Client: One tyrosine on a helix of this target, the subtilisin-like protease fibronectin type-III domain-containing protein from Pentapetalae, meets three side chains of our starting binder at once. The binder is a 68-residue minibinder, and I want to learn which substitutions suit that site.
Target sequence: MMTTTDIVNLEGKPIIDERLLPADIFAIGAGHVNPSRANDPGLVFDIQPDDYIPYLCGLNYTDREIAILVQRKVKCSEISSIKEAQLNYPSFSLTLGSGAQTYTRTVTNVGQPNSLYKSLIFVPQGVEVEVTPSTLQFNEANQKASFAVTFKRTSYGGNRQDMPFAQGYIKWSSDQHSVRIPLVVIFE
Starting binder, the first incumbent: HHHLTRRERRELLVALFQFSFLLESVDAYFRYQFRREGFSEEEIDERLERIADMLRFAIDEIRRRLRQ

The predicted pose of the binder on its target:
Amino acid sequence: MMTTTDIVNLEGKPIIDERLLPADIFAIGAGHVNPSRANDPGLVFDIQPDDYIPYLCGLNYTDREIAILVQRKVKCSEISSIKEAQLNYPSFSLTLGSGAQTYTRTVTNVGQPNSLYKSLIFVPQGVEVEVTPSTLQFNEANQKASFAVTFKRTSYGGNRQDMPFAQGYIKWSSDQHSVRIPLVVIFE
Amino acid sequence: HHHLTRRERRELLVALFQFSFLLESVDAYFRYQFRREGFSEEEIDERLERIADMLRFAIDEIRRRLRQ
């Protein structure tokens, strides 16, 4: 039996700790980001530069440690309320137990005013994924739209010793743009 | 220096993947938004570099904790 520090890679190779993960796992984001991203991304997620500070607070970094990172004073007690809006990241990374979990994301149309995006879900092994609504219709530039993603473990999901995590993605596609949202689920 | 619980280890792995995704895509996620806020390309480059540096530091610290 592999130790709890070992992680199964995407292709079913032996579970190893994070130091020994194949480079392809750490390149998931790079493979899912459109190469012309800065010039014409189509959809963008409304992320503030400091949104990861509340996330660090939730990981028990001290105010002093975070202040060193961001080069200014931080008080986690004043910003420790980490909510979905602060986690409007263009990816999903989560732990998944027996209960269903739902997360919301909001995107802004920065492409053509009239744009229709359809979702495709490349489901992580052992996970049921539902995206609601399954399409996003835009009628003007800078229009915002929200969608919800619900994750639920299947009966095969999380053979904990053999597959501690699973990967997939959601792809929002229109005639002109394609946006991938990586999914990583770590089973409890 | 105490051992991480299984729950703590999973939480750090979640963060590791999330920051790794973000580091790979800092330009794609923030440049457009900074332009809309009126920053010059020079100001944007400086901000993106600082964000990337912070993410690298956080990733290194998470890896360090996971190795214990």

Consultant: That tyrosine is the target's Tyr55, met by the binder's Ala15, Gln18 and Phe19. Helix 1 of the binder makes most of the contacts and helix 2 adds a smaller set. The structures, like the effects on binding, are computed from how a structure prediction model scored the interface, not measured.

Client: Take p.Phe17Trp + p.Arg63Lys first. What happens?

Consultant: This variant is predicted to destabilize the complex, so the starting design remains the incumbent. Phe17, on helix 1, touches the target's Ile25, Phe165, Val184 and Ile186. Trp17 keeps Ile25 and Val184, adds Gln167 and loses the other two. On helix 2, Lys63 stays beside the target's Glu18 but without Arg63's salt bridge. The binder also shifts, perhaps because the larger indole fits less easily where the phenylalanine sat.

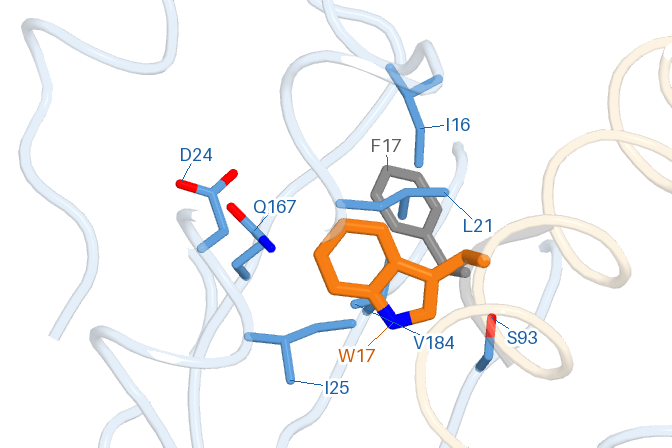
Close-up of p.Phe17Trp, old side chain gray, new one orange and target residues blue, including Ile25, Gln167 and Val184. The close-ups each come from a single predicted structure, whose polar contacts are dashed; the text goes by what most predictions agree on, which may be fewer bonds.

Client: And p.Leu16Glu + p.Leu22Val + p.Phe30Val, all on helix 1?

Consultant: It is predicted to destabilize the complex strongly, and the incumbent stays. Leu16 has no steady target contact, Leu22 lies against the target's Tyr89, and Phe30 covers Ile47, Gln48 and Pro49. With the three changes the model finds no reliable placement for the binder, so there are no new contacts to interpret. Two of the changes trim apolar side chains at the interface, which may contribute, but the three effects can't be separated.

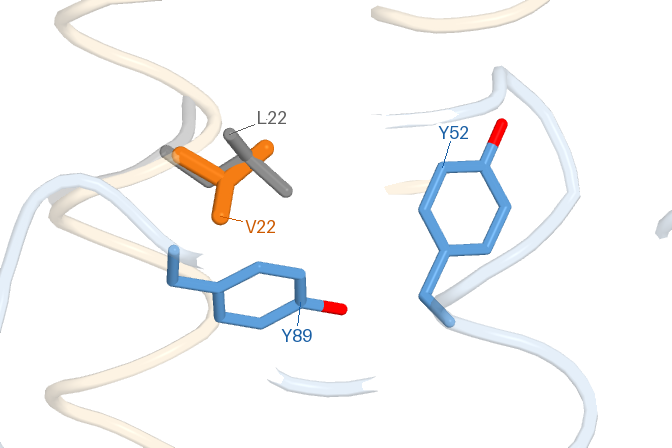
Close-up of p.Leu22Val, laid onto the earlier design's pose, with the target's Tyr52 and Tyr89.

Client: What about p.Phe30Leu + p.Glu61Leu?

Consultant: The prediction is again a destabilized complex, and the incumbent is unchanged. Leu30 keeps the target's Ile47 but gives up Gln48 and Pro49. Leu61, on helix 2, still touches the target's Tyr61, as Glu61 did. Elsewhere, Val14 loses its backbone hydrogen bond to Ser93. A plausible reason is that leucine, smaller and not aromatic, covers less of this patch than phenylalanine.

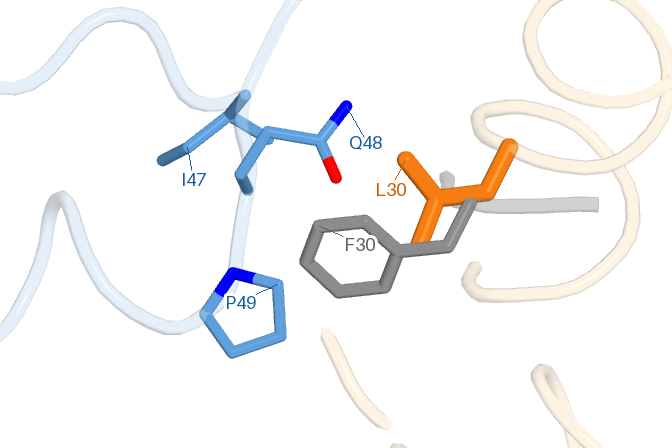
Close-up of p.Phe30Leu with the target's Ile47, Gln48 and Pro49.

Client: Next, p.Gln18Thr + p.Met54Asp + p.Arg63Leu.

Consultant: This one is predicted to stabilize the complex and becomes the incumbent. Thr18 stays against the target's Tyr55 and Tyr89, and its hydrogen bond goes to Tyr89 where Gln18's went to Ser91. On helix 2, Asp54 leaves Leu69 but gains a hydrogen bond to Tyr52, a polar match that may help. Leu63 drops the salt bridge to Glu18, evidently without spoiling the result. No single substitution can claim the gain.

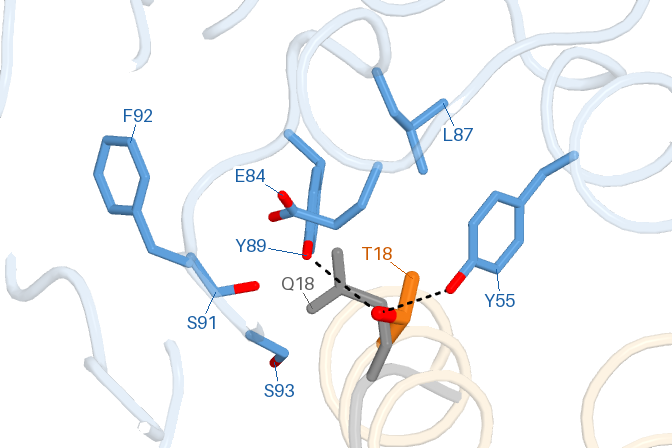
Close-up of p.Gln18Thr with the target's Tyr55, Tyr89 and Ser91.

Client: On that new incumbent, p.Ala28Val + p.Tyr29Asn?

Consultant: It is predicted to stabilize the complex strongly, and it is carried forward. Ala28 makes no steady contact, whereas Val28 reaches the target's His32, Ala38 and Pro41. Tyr29 lies against Val44, Phe45 and Pro90; Asn29 exchanges these for Ile47 and a hydrogen bond to the backbone of Phe45. The added apolar bulk at 28 probably helps, though the pair was not split.

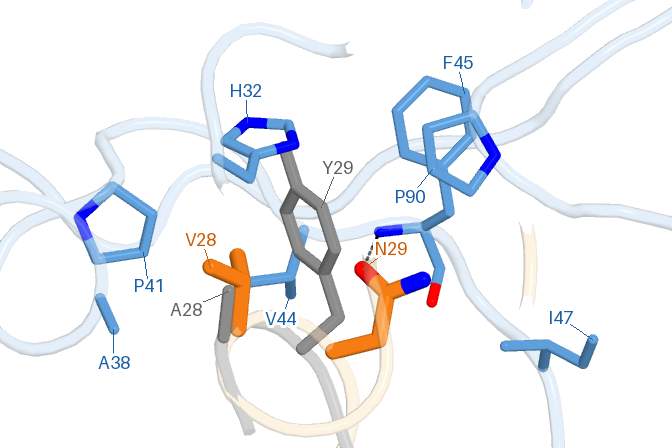
Close-up of p.Ala28Val and p.Tyr29Asn with the target's His32, Pro41, Phe45 and Ile47.

Client: How does p.Tyr32Trp + p.Glu37Gln compare?

Consultant: Predicted stability is about the same, so the incumbent holds. Tyr32 touches the target's Val110 and hydrogen-bonds to Asn142. Trp32 loses that bond but spreads over Val44, Thr108 and Val110. Residue 37 has no steady contact either way. The wider apolar contact may simply offset the lost hydrogen bond.

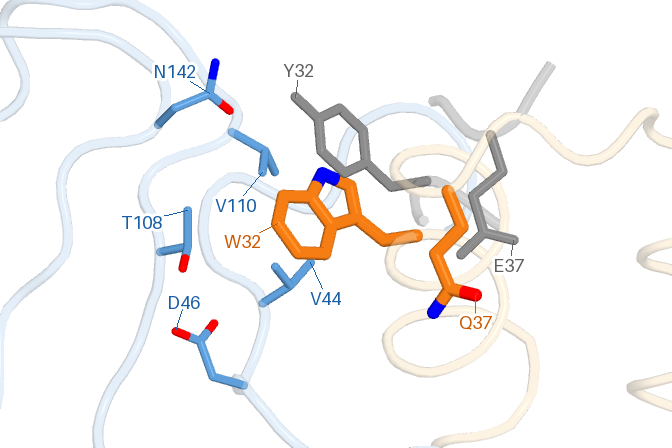
Close-up of p.Tyr32Trp and p.Glu37Gln with the target's Val44, Thr108, Val110 and Asn142.

Client: And p.Phe17Leu + p.Phe19Leu?

Consultant: The complex is predicted to be neither stabilized nor destabilized, and the incumbent stays. Leu17 holds the target's Val184 but releases Ile25; Leu19 holds Tyr52 but releases Tyr55 and Leu56. As the binder shifts, Leu12 reaches Tyr61 and Leu22 reaches Ile47, which may make up for the smaller side chains.

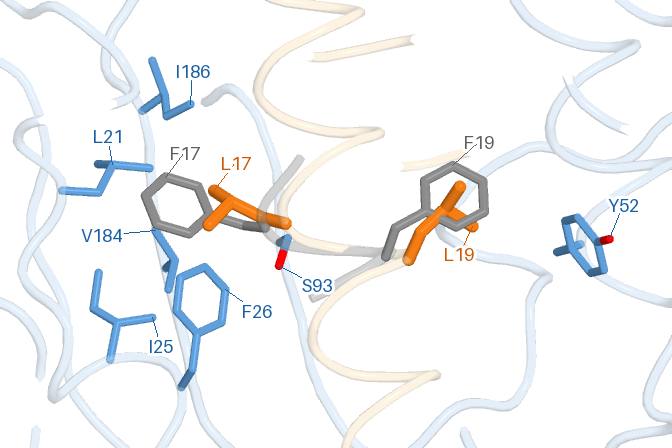
Close-up of p.Phe17Leu and p.Phe19Leu with the target's Ile25, Tyr52 and Val184.

Client: Then p.Gln33Val + p.Ile51Val + p.Glu61Asp?

Consultant: No real change in stability is predicted, and the incumbent is kept. Val33 swaps a hydrogen bond to the target's Gln48 for contact with Pro49. Val51 only grazes Pro49, which Ile51 covered more firmly. Asp61 keeps Leu69 and adds a hydrogen bond to Tyr61. Small gains and losses may cancel here.

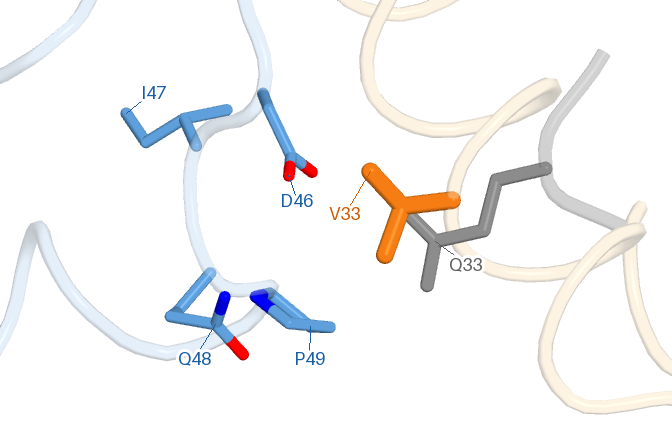
Close-up of p.Gln33Val with the target's Ile47, Gln48 and Pro49.

Client: What does p.Arg10Lys + p.Leu12Phe + p.Val28Ser do?

Consultant: It leaves predicted stability roughly level, so the incumbent remains. Lys10 keeps the target's Ile186, drops Thr95 and Glu188, and hydrogen-bonds to the backbone of Phe187. Phe12 covers Leu59 and Tyr61, where Leu12 only brushed Tyr61. Ser28 loses His32, Ala38 and Pro41 and meets Pro35 instead. Phe12's larger apolar surface could be masking a cost at 28.

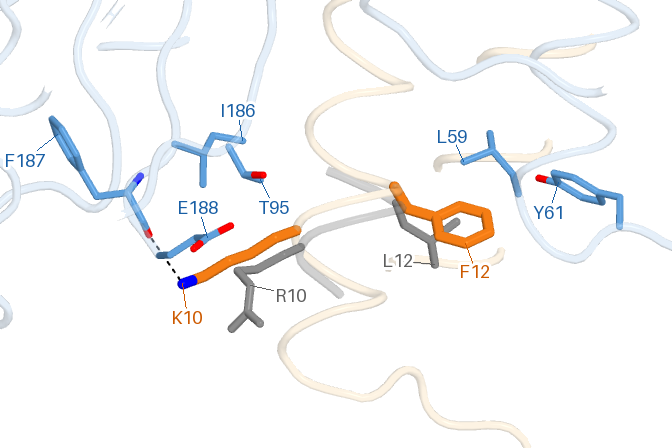
Close-up of p.Arg10Lys and p.Leu12Phe with the target's Leu59, Tyr61, Ile186 and Phe187.

Client: Now p.Asp54Leu + p.Leu66Lys, both on helix 2.

Consultant: The variant is predicted to destabilize the complex strongly, and the incumbent stands. Asp54 sits lightly by the target's Tyr52 and Gln71; Leu54 turns to Leu69. Residue 66 has no steady contact before or after. The binder shifts, and Thr18 loses its hydrogen bond to Tyr89. Losing a polar group beside Tyr52 may matter, but the contacts don't explain so large a drop.

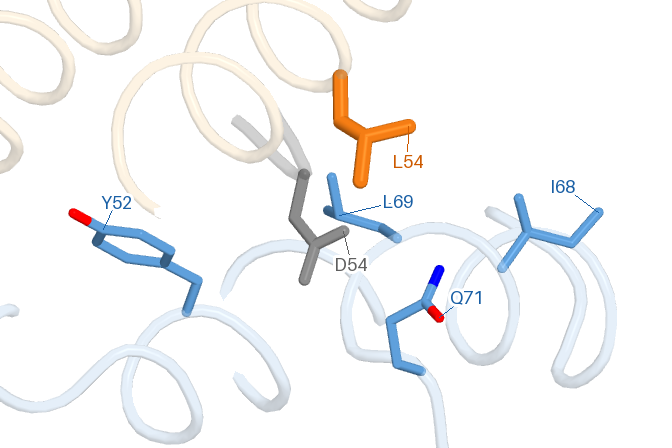
Close-up of p.Asp54Leu with the target's Tyr52, Leu69 and Gln71.

Client: Could you take p.Arg9Tyr + p.Ala15Lys + p.Ile62Val?

Consultant: It is predicted to destabilize the complex, and the incumbent is retained. Tyr9 gains the target's Val8, Asn9 and Leu10, with a hydrogen bond to Val8's backbone. Lys15 leaves Tyr55 for Leu59 and Tyr61, hydrogen-bonding to the latter. Val62 loses a faint touch on Tyr61. These local gains don't explain the result; the losses lie elsewhere, including Thr18's hydrogen bond to Tyr89 and Phe19's contact with Tyr52.

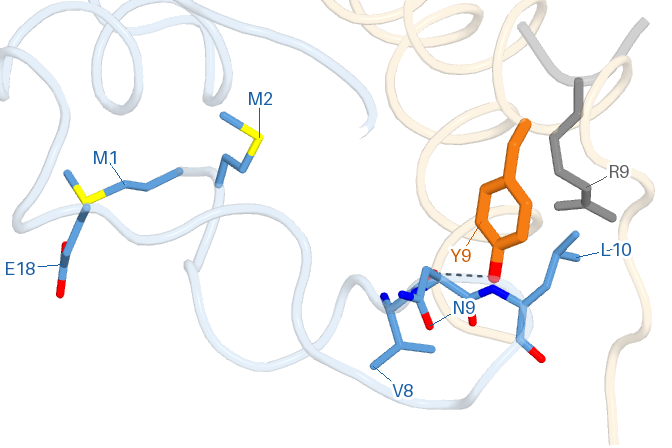
Close-up of p.Arg9Tyr with the target's Val8, Asn9 and Leu10.

Client: And p.Phe19Gly + p.Tyr32Trp?

Consultant: This variant is predicted to stabilize the complex and becomes the incumbent. Phe19 covers the target's Tyr52, Tyr55 and Leu56; Gly19 has no side chain to do so, but its backbone hydrogen-bonds to Tyr55. Trp32 again trades Asn142 for Val44 alongside Val110. Since Trp32 was neutral beside Gln37, glycine is the likelier source of the gain, though it was not tried alone.

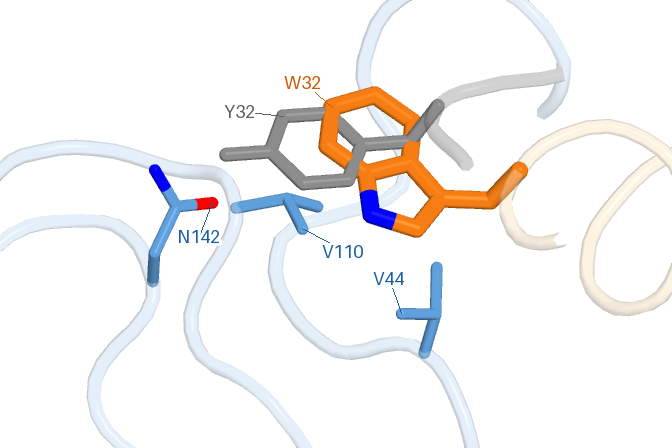
Close-up of p.Tyr32Trp with the target's Val44, Val110 and Asn142.

Client: On this incumbent, p.Phe21Met + p.Phe30Asn?

Consultant: The complex is predicted to be destabilized, so the incumbent stays. Met21 keeps the target's Ile25, Tyr89, Ser91 and Pro182 but loses Ala30. Asn30 gives up its cover of Ile47 and Pro49 for hydrogen bonds to Ile47's backbone and to Tyr52. Those polar contacts may not repay the lost aromatic surface.

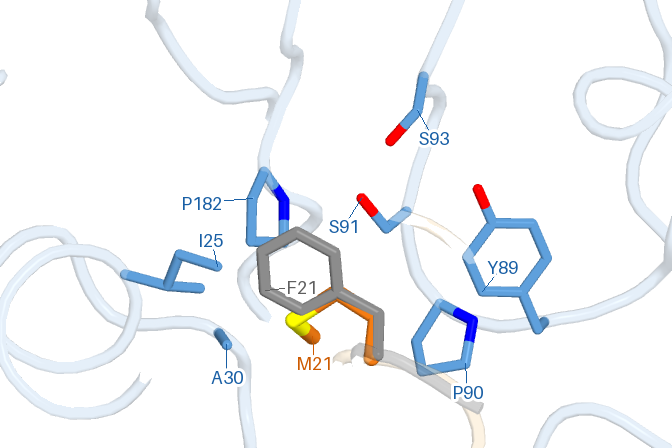
Close-up of p.Phe21Met with the target's Ile25, Ala30, Tyr89 and Pro182.

Client: What of p.Asp27Pro + p.Ile51Val + p.Ala58Ile?

Consultant: It is predicted to destabilize the complex, and the incumbent is unchanged. Pro27 grazes the target's Ala38, just as Asp27 does. Val51 moves from Tyr52 to Pro49. Ile58 lies against Tyr52 and Val70, where Ala58 only skimmed Leu56, Leu59 and Tyr61. The binder shifts and Gly19's hydrogen bond to Tyr55 disappears, possibly because isoleucine is bulkier than alanine.

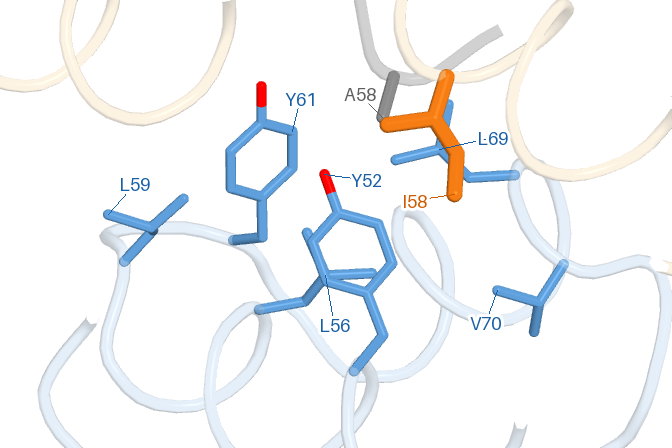
Close-up of p.Ala58Ile with the target's Tyr52, Leu59, Tyr61 and Val70.

Client: And p.Glu24Ala + p.Asp27Pro?

Consultant: Predicted stability barely moves, so the incumbent holds. Glu24 and Ala24 both make only glancing contact around the target's Gly29 and Ala30, and Pro27 loses a faint touch on Ala38. With so little contact to begin with, little change is unsurprising.

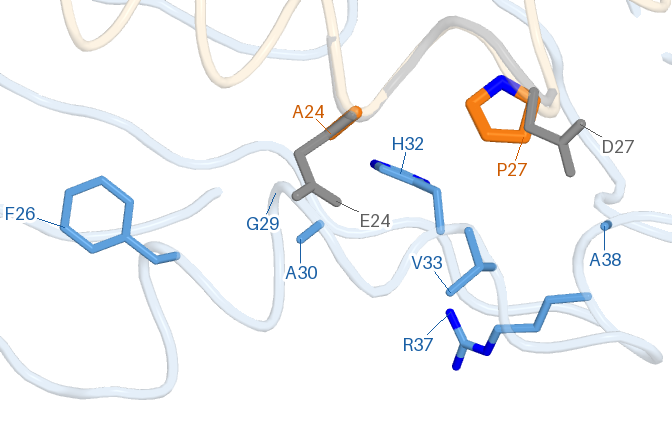
Close-up of p.Glu24Ala and p.Asp27Pro with the target's Gly29, Ala30, His32 and Ala38.

Client: Which design stands at the end?

Consultant: The incumbent carrying p.Gln18Thr, p.Phe19Gly, p.Ala28Val, p.Tyr29Asn, p.Tyr32Trp, p.Met54Asp and p.Arg63Leu. It is predicted to be strongly stabilized relative to the start.
Final binder: HHHLTRRERRELLVALFTGSFLLESVDVNFRWQFRREGFSEEEIDERLERIADDLRFAIDEILRRLRQ

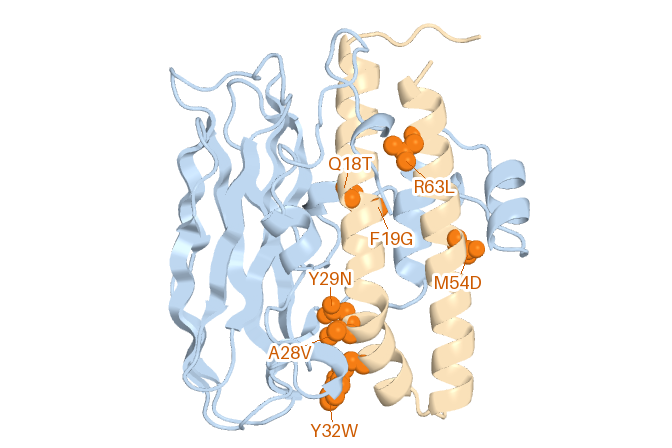
The whole final complex, target pale blue and binder pale orange, with side chains that differ from the start as orange spheres.

Client: So what does this target want from a binder?

Consultant: The predictions favor an apolar helix 1 with a few well-placed polar groups. Keep phenylalanine at 30, against the target's Ile47 and Pro49: valine, leucine and asparagine all appear in losing variants, though never alone. Phenylalanine also looks the safer choice at 21. At 17, leucine is tolerated alongside Leu19, while tryptophan appears in a losing pair.

Near Tyr55, favor threonine at 18 and glycine at 19, and be wary of lysine at 15. Valine at 28 suits the patch by His32 and Pro41, asparagine at 29 can reach Phe45's backbone, and either tyrosine or tryptophan serves at 32.

On helix 2, favor aspartate at 54 beside Tyr52 and avoid leucine there. Keep 58 small: proline at 27 and valine at 51 each also appear in neutral variants, which leaves isoleucine at 58 the leading suspect in their shared loss. Most of these substitutions were tried in company, so treat each as a lead to test singly.